The starting design was a 72-residue minibinder directed against a DUF982 domain-containing protein from Sphingomonas.

Target sequence, possibly a single domain of that protein: MSIAEKAKKTVLSIEIPRDELACRLAEASMGVKRPVGATVSQAFAQMAIIDPGQPDRWRAAADAAVLYFHQCLNAARQPS

Starting binder: SSAAASGNNSPAALRRLIKMLKRRIKIVKKLIKKVKKEIKETGSKKRLAELKWLLALWKKGLKQQQYRLERA

Here is the predicted structure of the unmutated complex.
């Protein structure tokens, strides 16, 4: 089994939480990580203090990332 | 990129956007100052980690709002 096939099998058994991915994308963009025990809801609440629309923009980025990831998995599934 | 900035080009809407951005920048600068002060005063490792996260988040948010204001 190829590395790509193993990766696809593993990912297909895992649900990707949308808000967790969105928050992690935001953290990567800002170069920071939530402290241990902080929830996504808490992080988004703090983010929204400055820009109320910002959490939804990161959610949209997460949706785009998930779509791209599925596209890559589908391409890897096809025989070369 | 300046072509995308003209999506709502009413003069009144632009003035409202500028006023809103200036208000956000003023508020976030005050929040950053408060967090920096609390960082110096806290003895809790857990609270320190929270404050450092807030500081980084709000500094990045400040830069974003300043960039938007510059382009408005």

Every structure here was predicted, and every verdict on binding was calculated from those models, with nothing measured experimentally.

The binder met the target mainly through its second helix. At one end, binder Trp53 lay against target Glu27, Val32, Arg34 and Pro35, with binder Ala56 beside target Val32. In the middle, binder Leu54, Leu57 and Lys60 covered a patch formed by target Met30, Gln46 and Met47, while binder Trp58 hydrogen-bonded to the Gln46 backbone. Binder Trp58 and Gln65, with Val28 from the first helix, gathered around target Ile50. Binder Arg24 and Arg68 formed salt bridges with target Asp51. Each round mutated the working design, meaning the best one so far.

## Round 1: Binder position 64

Gln64→Phe gave a poorer predicted binder. This second-helix glutamine had only grazed target Gln54, so lost contacts hardly explain the result. The aromatic ring may have been hard to accommodate, but the variant could not be placed reliably on the target.

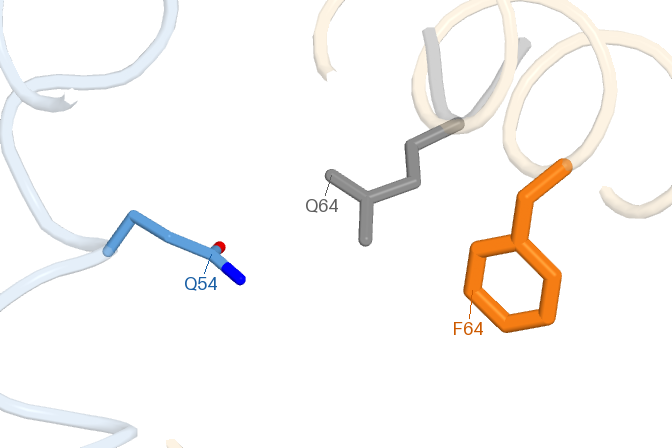
Gln64→Phe overlaid on the earlier pose near target Gln54, with the old side chain gray, the new one orange and the target residue blue. Here and below, any dashes link polar atoms that lie close in one sampled model; only those that persist from model to model count as bonds in the text.

## Round 2: Binder position 53

Trp53→Arg was disfavored by the calculation. The broad indole ring had rested against target Glu27 and the loop bearing Val32, Arg34 and Pro35. Arginine could in principle pair with Glu27, but no dependable binding mode emerged, suggesting that the ring's flat surface mattered more than a complementary charge.

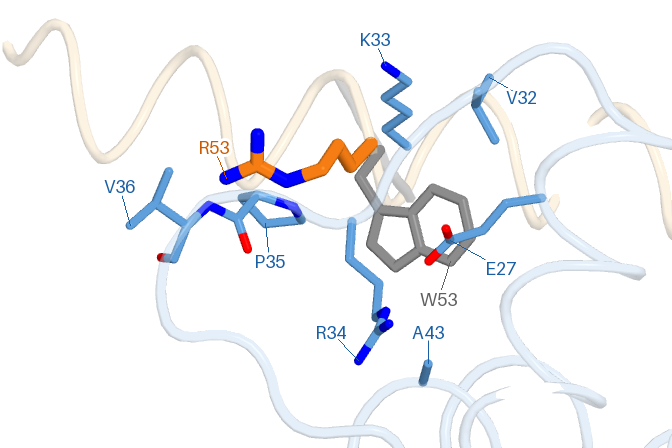
Trp53→Arg overlaid on the earlier pose, with target Glu27, Val32, Arg34 and Pro35 among the residues drawn.

## Round 3: Binder positions 49 and 54

With Ala49→Tyr and Leu54→Ala together, predicted binding was weaker. On the second helix, the alanine had skimmed target Pro35 and the leucine had leaned on target Gln46. The variant's placement was uncertain, and either added bulk or lost packing could have been responsible.

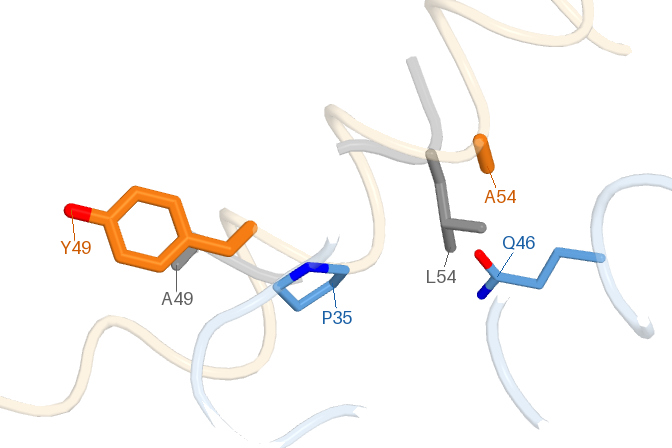
Ala49→Tyr and Leu54→Ala with target Pro35 and Gln46.

## Round 4: Binder position 68

Arg68→Lys was predicted to diminish binding. The arginine had paired with target Asp51, despite lying near the positive charge of target Arg57. Lysine kept the charge yet left the complex poorly defined, so arginine's longer reach or hydrogen-bonding geometry may have mattered.

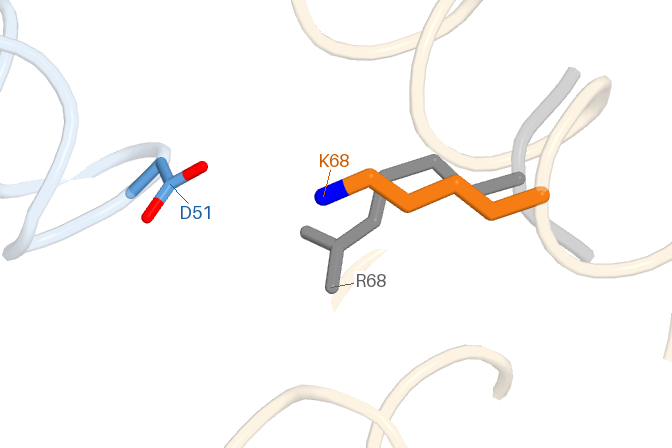
Arg68→Lys beside target Asp51.

## Round 5: Binder position 53

The calculation disfavored Trp53→Glu, and found no convincing arrangement for it. Glutamate removed the ring that had covered target Val32 and Pro35. Any attraction to target Arg34 apparently failed to compensate, and target Glu27 may have repelled the new charge.

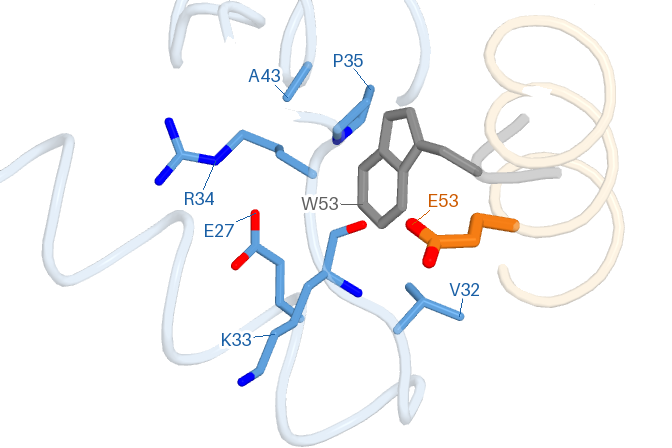
Trp53→Glu superimposed on the earlier pose, facing target Glu27, Ala43 and the Val32–Pro35 loop.

## Round 6: Binder position 24

Arg24→Asn was predicted to destabilize the complex. From the first helix, arginine had reached the backbone of target Ile50 with a hydrogen bond and lain against target Asp51 in a salt bridge. The variant had no trustworthy placement, and a short, neutral asparagine probably could not do both jobs.

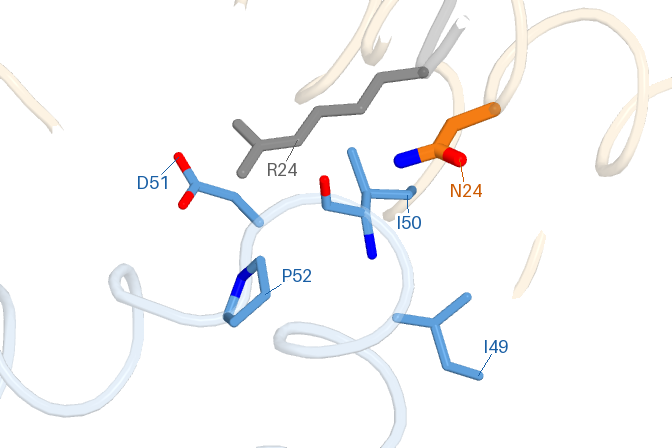
Arg24→Asn overlaid on the earlier pose near target Ile49, Ile50, Asp51 and Pro52.

## Round 7: Binder positions 24 and 58

Combining Arg24→Asn with Trp58→Met produced a poorer predicted binder, whose position on the target was unresolved. Methionine lacks the ring NH with which binder Trp58 could bond to the target Gln46 backbone, and might cover target Ile50 less well. Since Arg24→Asn was already unfavorable alone, methionine's own effect remained unknown.

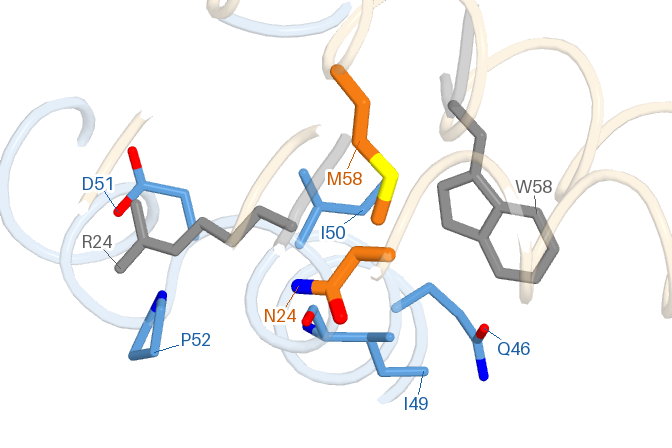
Arg24→Asn and Trp58→Met on the earlier pose, with target Gln46 and Ile49 through Pro52.

## Round 8: Binder position 53

Predicted binding was weaker with Trp53→Lys, and the model settled on no clear complex. Like arginine, lysine offered a positive charge near target Glu27 but no aromatic face for the neighboring loop. With both signs of charge disfavored, loss of the ring was the simplest shared explanation.

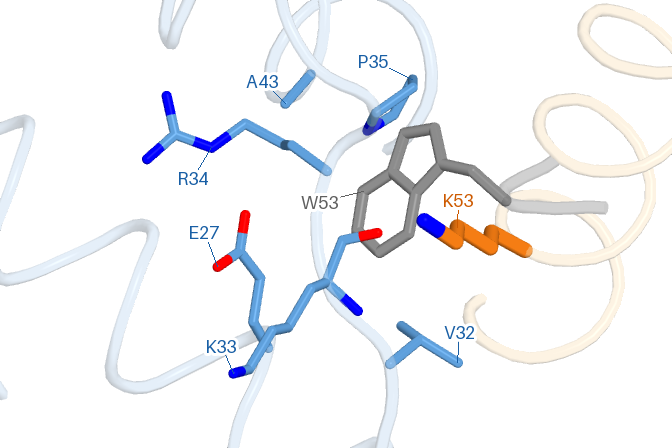
Trp53→Lys set onto the earlier pose among target Glu27, Val32 through Pro35, and Ala43.

## Round 9: Binder positions 24 and 50

The charge reversals Arg24→Glu and Glu50→Arg were together predicted to diminish binding. The first put an acid where arginine had paired with target Asp51, plausibly causing repulsion. The second altered a second-helix residue that had only brushed target Pro35. No reliable structure resulted, and their effects could not be separated.

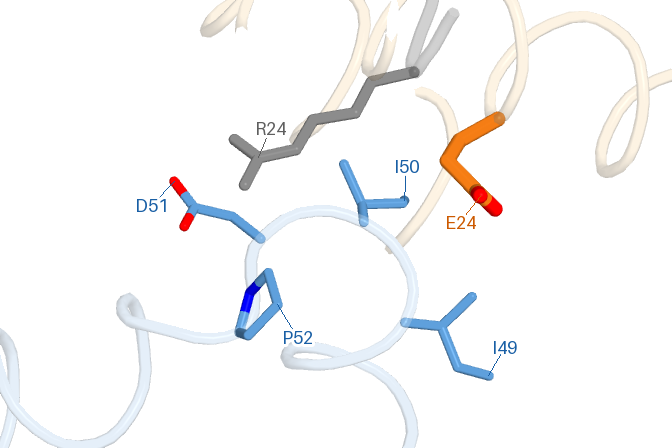
Arg24→Glu overlaid on the earlier pose beside target Ile49, Ile50, Asp51 and Pro52.

## Round 10: Binder positions 65 and 68

Gln65→Tyr with Arg68→Lys was disfavored by the calculation. Tyrosine added bulk where glutamine had touched target Ile50, while lysine again replaced a partner of target Asp51. The binding mode was uncertain, and the lysine, unfavorable by itself, could have accounted for the result.

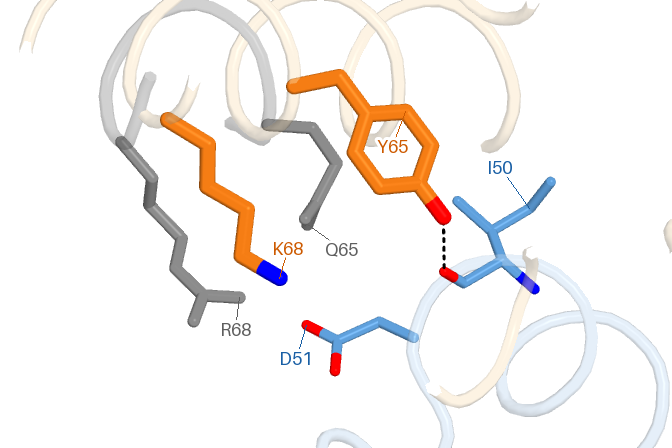
Gln65→Tyr and Arg68→Lys with target Ile50 and Asp51.

## Round 11: Binder positions 53 and 65

Trp53→Gln and Gln65→Leu made a poorer predicted binder with no well-defined position. Leucine might have suited target Ile50, but glutamine offered much less surface to the target's Val32–Pro35 loop. Earlier rounds made the missing tryptophan a plausible cause, though neither mutation was isolated. The starting sequence remained the working design.

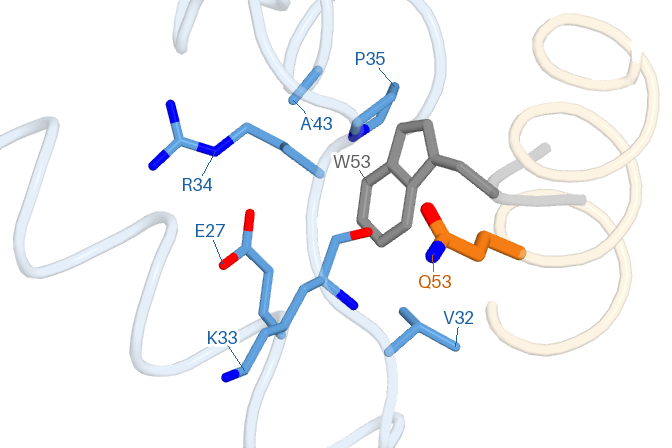
Trp53→Gln superimposed on the earlier pose, with target Glu27, Val32 through Pro35, and Ala43.

## Round 12: Binder position 57

Leu57→Val was predicted to boost binding and entered the working design. In the middle of the interface, valine kept leucine's contacts with target Met30 and Met47, gave up the one with target Gln46, and hydrogen-bonded through its backbone to target Gln54.

Elsewhere, binder Arg24 reached target Pro52, binder Trp53 gained a hydrogen bond to target Gln46, and binder Gln65 gained one to target Asp51. Such scattered gains suggested that a shorter central side chain let the whole binder seat more closely.

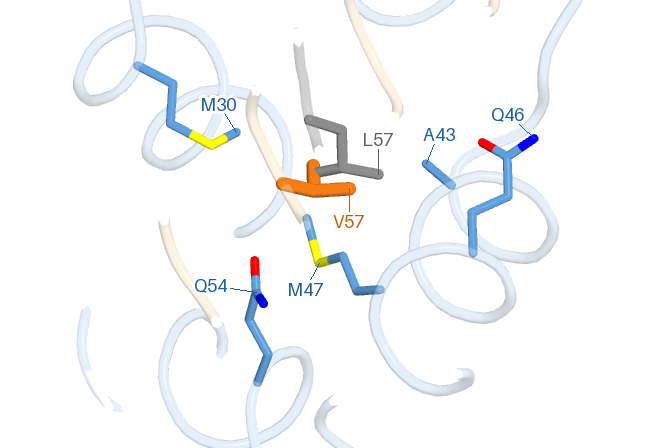
Leu57→Val among target Met30, Ala43, Gln46, Met47 and Gln54.

## Round 13: Binder positions 58 and 64

With Trp58→Tyr and Gln64→Met, predicted binding was stronger, and both were carried forward. Tyrosine kept an aromatic ring against target Ile50 but lost the hydrogen bond to the target Gln46 backbone. Binder Gln64 had by now been touching target Arg57, and methionine lay along both that residue and target Asp51. Binder Lys60 also gained a hydrogen bond to target Ser29. The smaller ring, the flexible methionine or both may have improved the fit.

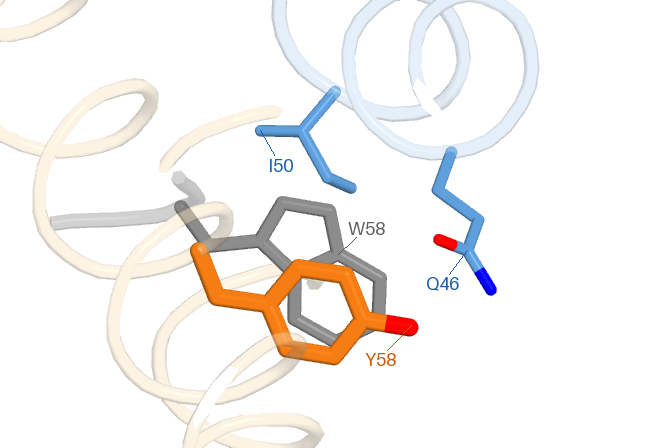
Trp58→Tyr beside target Gln46 and Ile50.

## Round 14: Binder position 65

Gln65→Asn was predicted to destabilize the complex, so glutamine stayed. It had lain against target Asp51 and hydrogen-bonded to it. Asparagine, one methylene shorter, bonded to the backbone of target Ile50 instead, apparently an inadequate exchange.

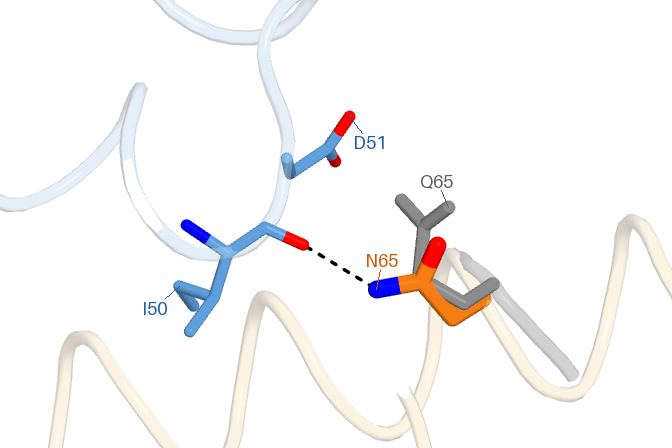
Gln65→Asn near target Ile50 and Asp51.

## Round 15: Binder position 28

Val28→Gly gave a far better predicted binder and became part of the working design. Valine had pressed on target Ile50 from the first helix, whereas glycine scarcely reached it. The gains lay on the second helix: binder Lys60 exchanged its hydrogen bond to target Ser29 for packing against target Gln54 and Trp58, and the binder Val57 backbone recovered a bond to target Gln54 that had lapsed.

Glycine usually costs helix stability, so the benefit may have come from clearing room around Ile50 and letting the second helix settle.

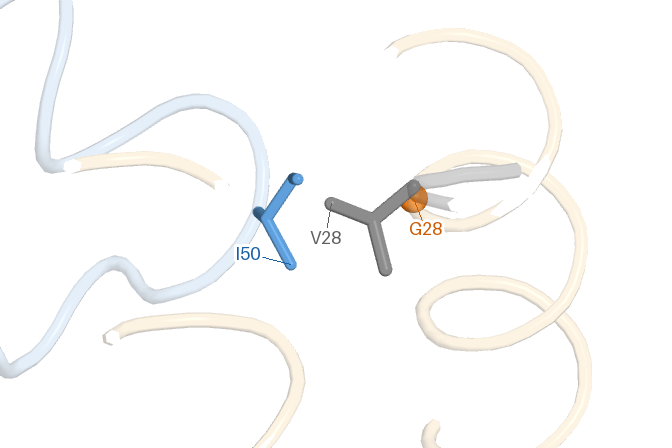
Val28→Gly opposite target Ile50.

## Round 16: Binder position 14

Leu14→Ile left predicted binding essentially unchanged and was not kept. Neither side chain at this first-helix position made lasting contact with the target, consistent with a neutral swap between similar residues.

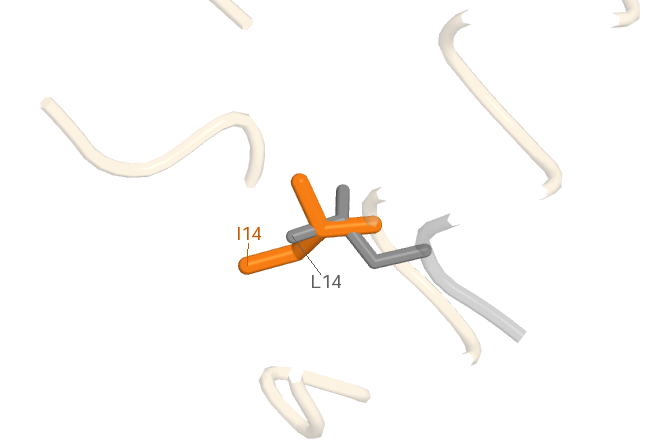
Leu14→Ile, with no target residue near enough to draw.

## Round 17: Binder positions 28 and 57

Gly28→Trp with Val57→Asn was strongly disfavored by the calculation, and no credible complex remained. Tryptophan put great bulk near target Ile50, where removing a side chain had helped. Asparagine introduced a polar amide where valine had been nestling against target Met30, Gln46 and Met47. Crowding, lost hydrophobic packing or both could explain the drop.

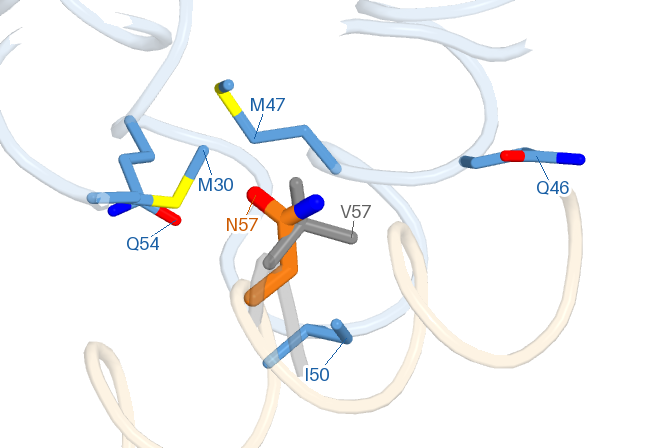
Val57→Asn with target Met30, Gln46, Met47, Ile50 and Gln54.

## Round 18: Binder position 53

Trp53→Arg, repeated in the current working design, made predicted binding far weaker. The tryptophan's contacts had grown to include target Met30, Lys33, Ala43 and Met47, along with its original partners and the hydrogen bond to target Gln46. Arginine held no persistent contact and the binder sat differently, supporting the idea that the indole anchored the complex.

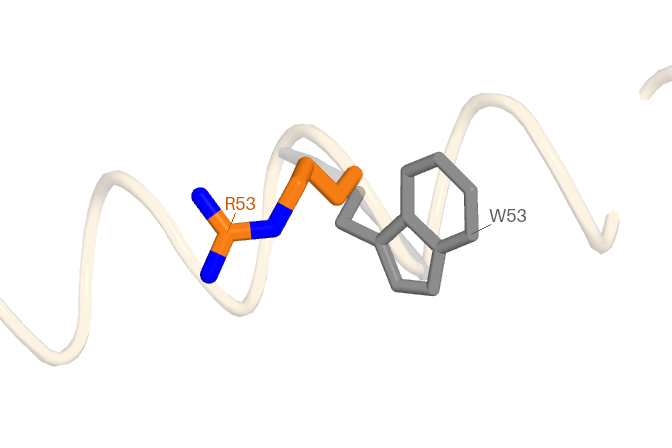
Trp53→Arg with the old binder overlaid on the new pose and no target residue close enough to draw.

## The resulting design and the target's preferences

The best design overall came from round 15 and carried Val28→Gly, Leu57→Val, Trp58→Tyr and Gln64→Met. It was a far better predicted binder than the start, with a confidently modelled interface.

Final binder: SSAAASGNNSPAALRRLIKMLKRRIKIGKKLIKKVKKEIKETGSKKRLAELKWLLAVYKKGLKMQQYRLERA

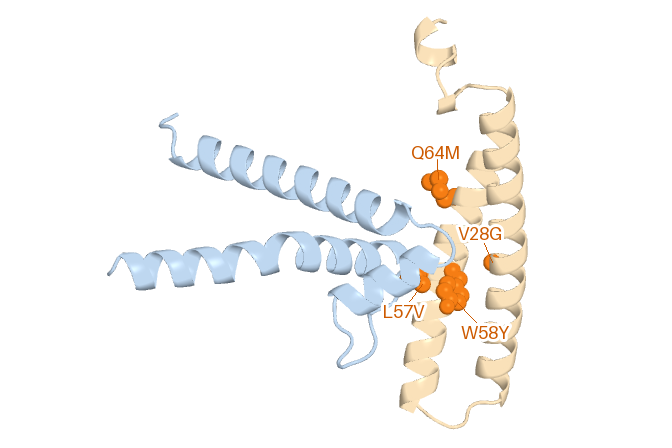
The whole final complex, with the target pale blue, the binder pale orange and side chains differing from the start as orange spheres.

The predictions most consistently favored tryptophan at binder position 53, between the target's Val32–Pro35 loop and the adjoining helices. Nearby, they preferred compact, hydrophobic valine to leucine at binder position 57, against target Met30 and Met47. Around target Ile50 they favored leaving room, with glycine at binder position 28, while binder Leu31 and Tyr58 supplied the packing. Binder Tyr58 and Met64 were favored as a pair, the methionine lying against target Asp51 and Arg57.

Near target Asp51, the calculation preferred long polar side chains on the binder: glutamine at 65 for its hydrogen bond, and arginine at 24 and 68. The arginines were tested only in the starting design, and their salt bridges were absent from the final interface, where binder Arg24 rested on target Pro52.

The predictions argued against charged replacements for binder Trp53, shorter side chains at 24, 65 or 68, phenylalanine at 64, and bulk at 28 combined with a polar residue at 57. Overall, they favored a large aromatic anchor, with side chains at 28 and 57 small enough, it appeared, to let the helices sit close to the target.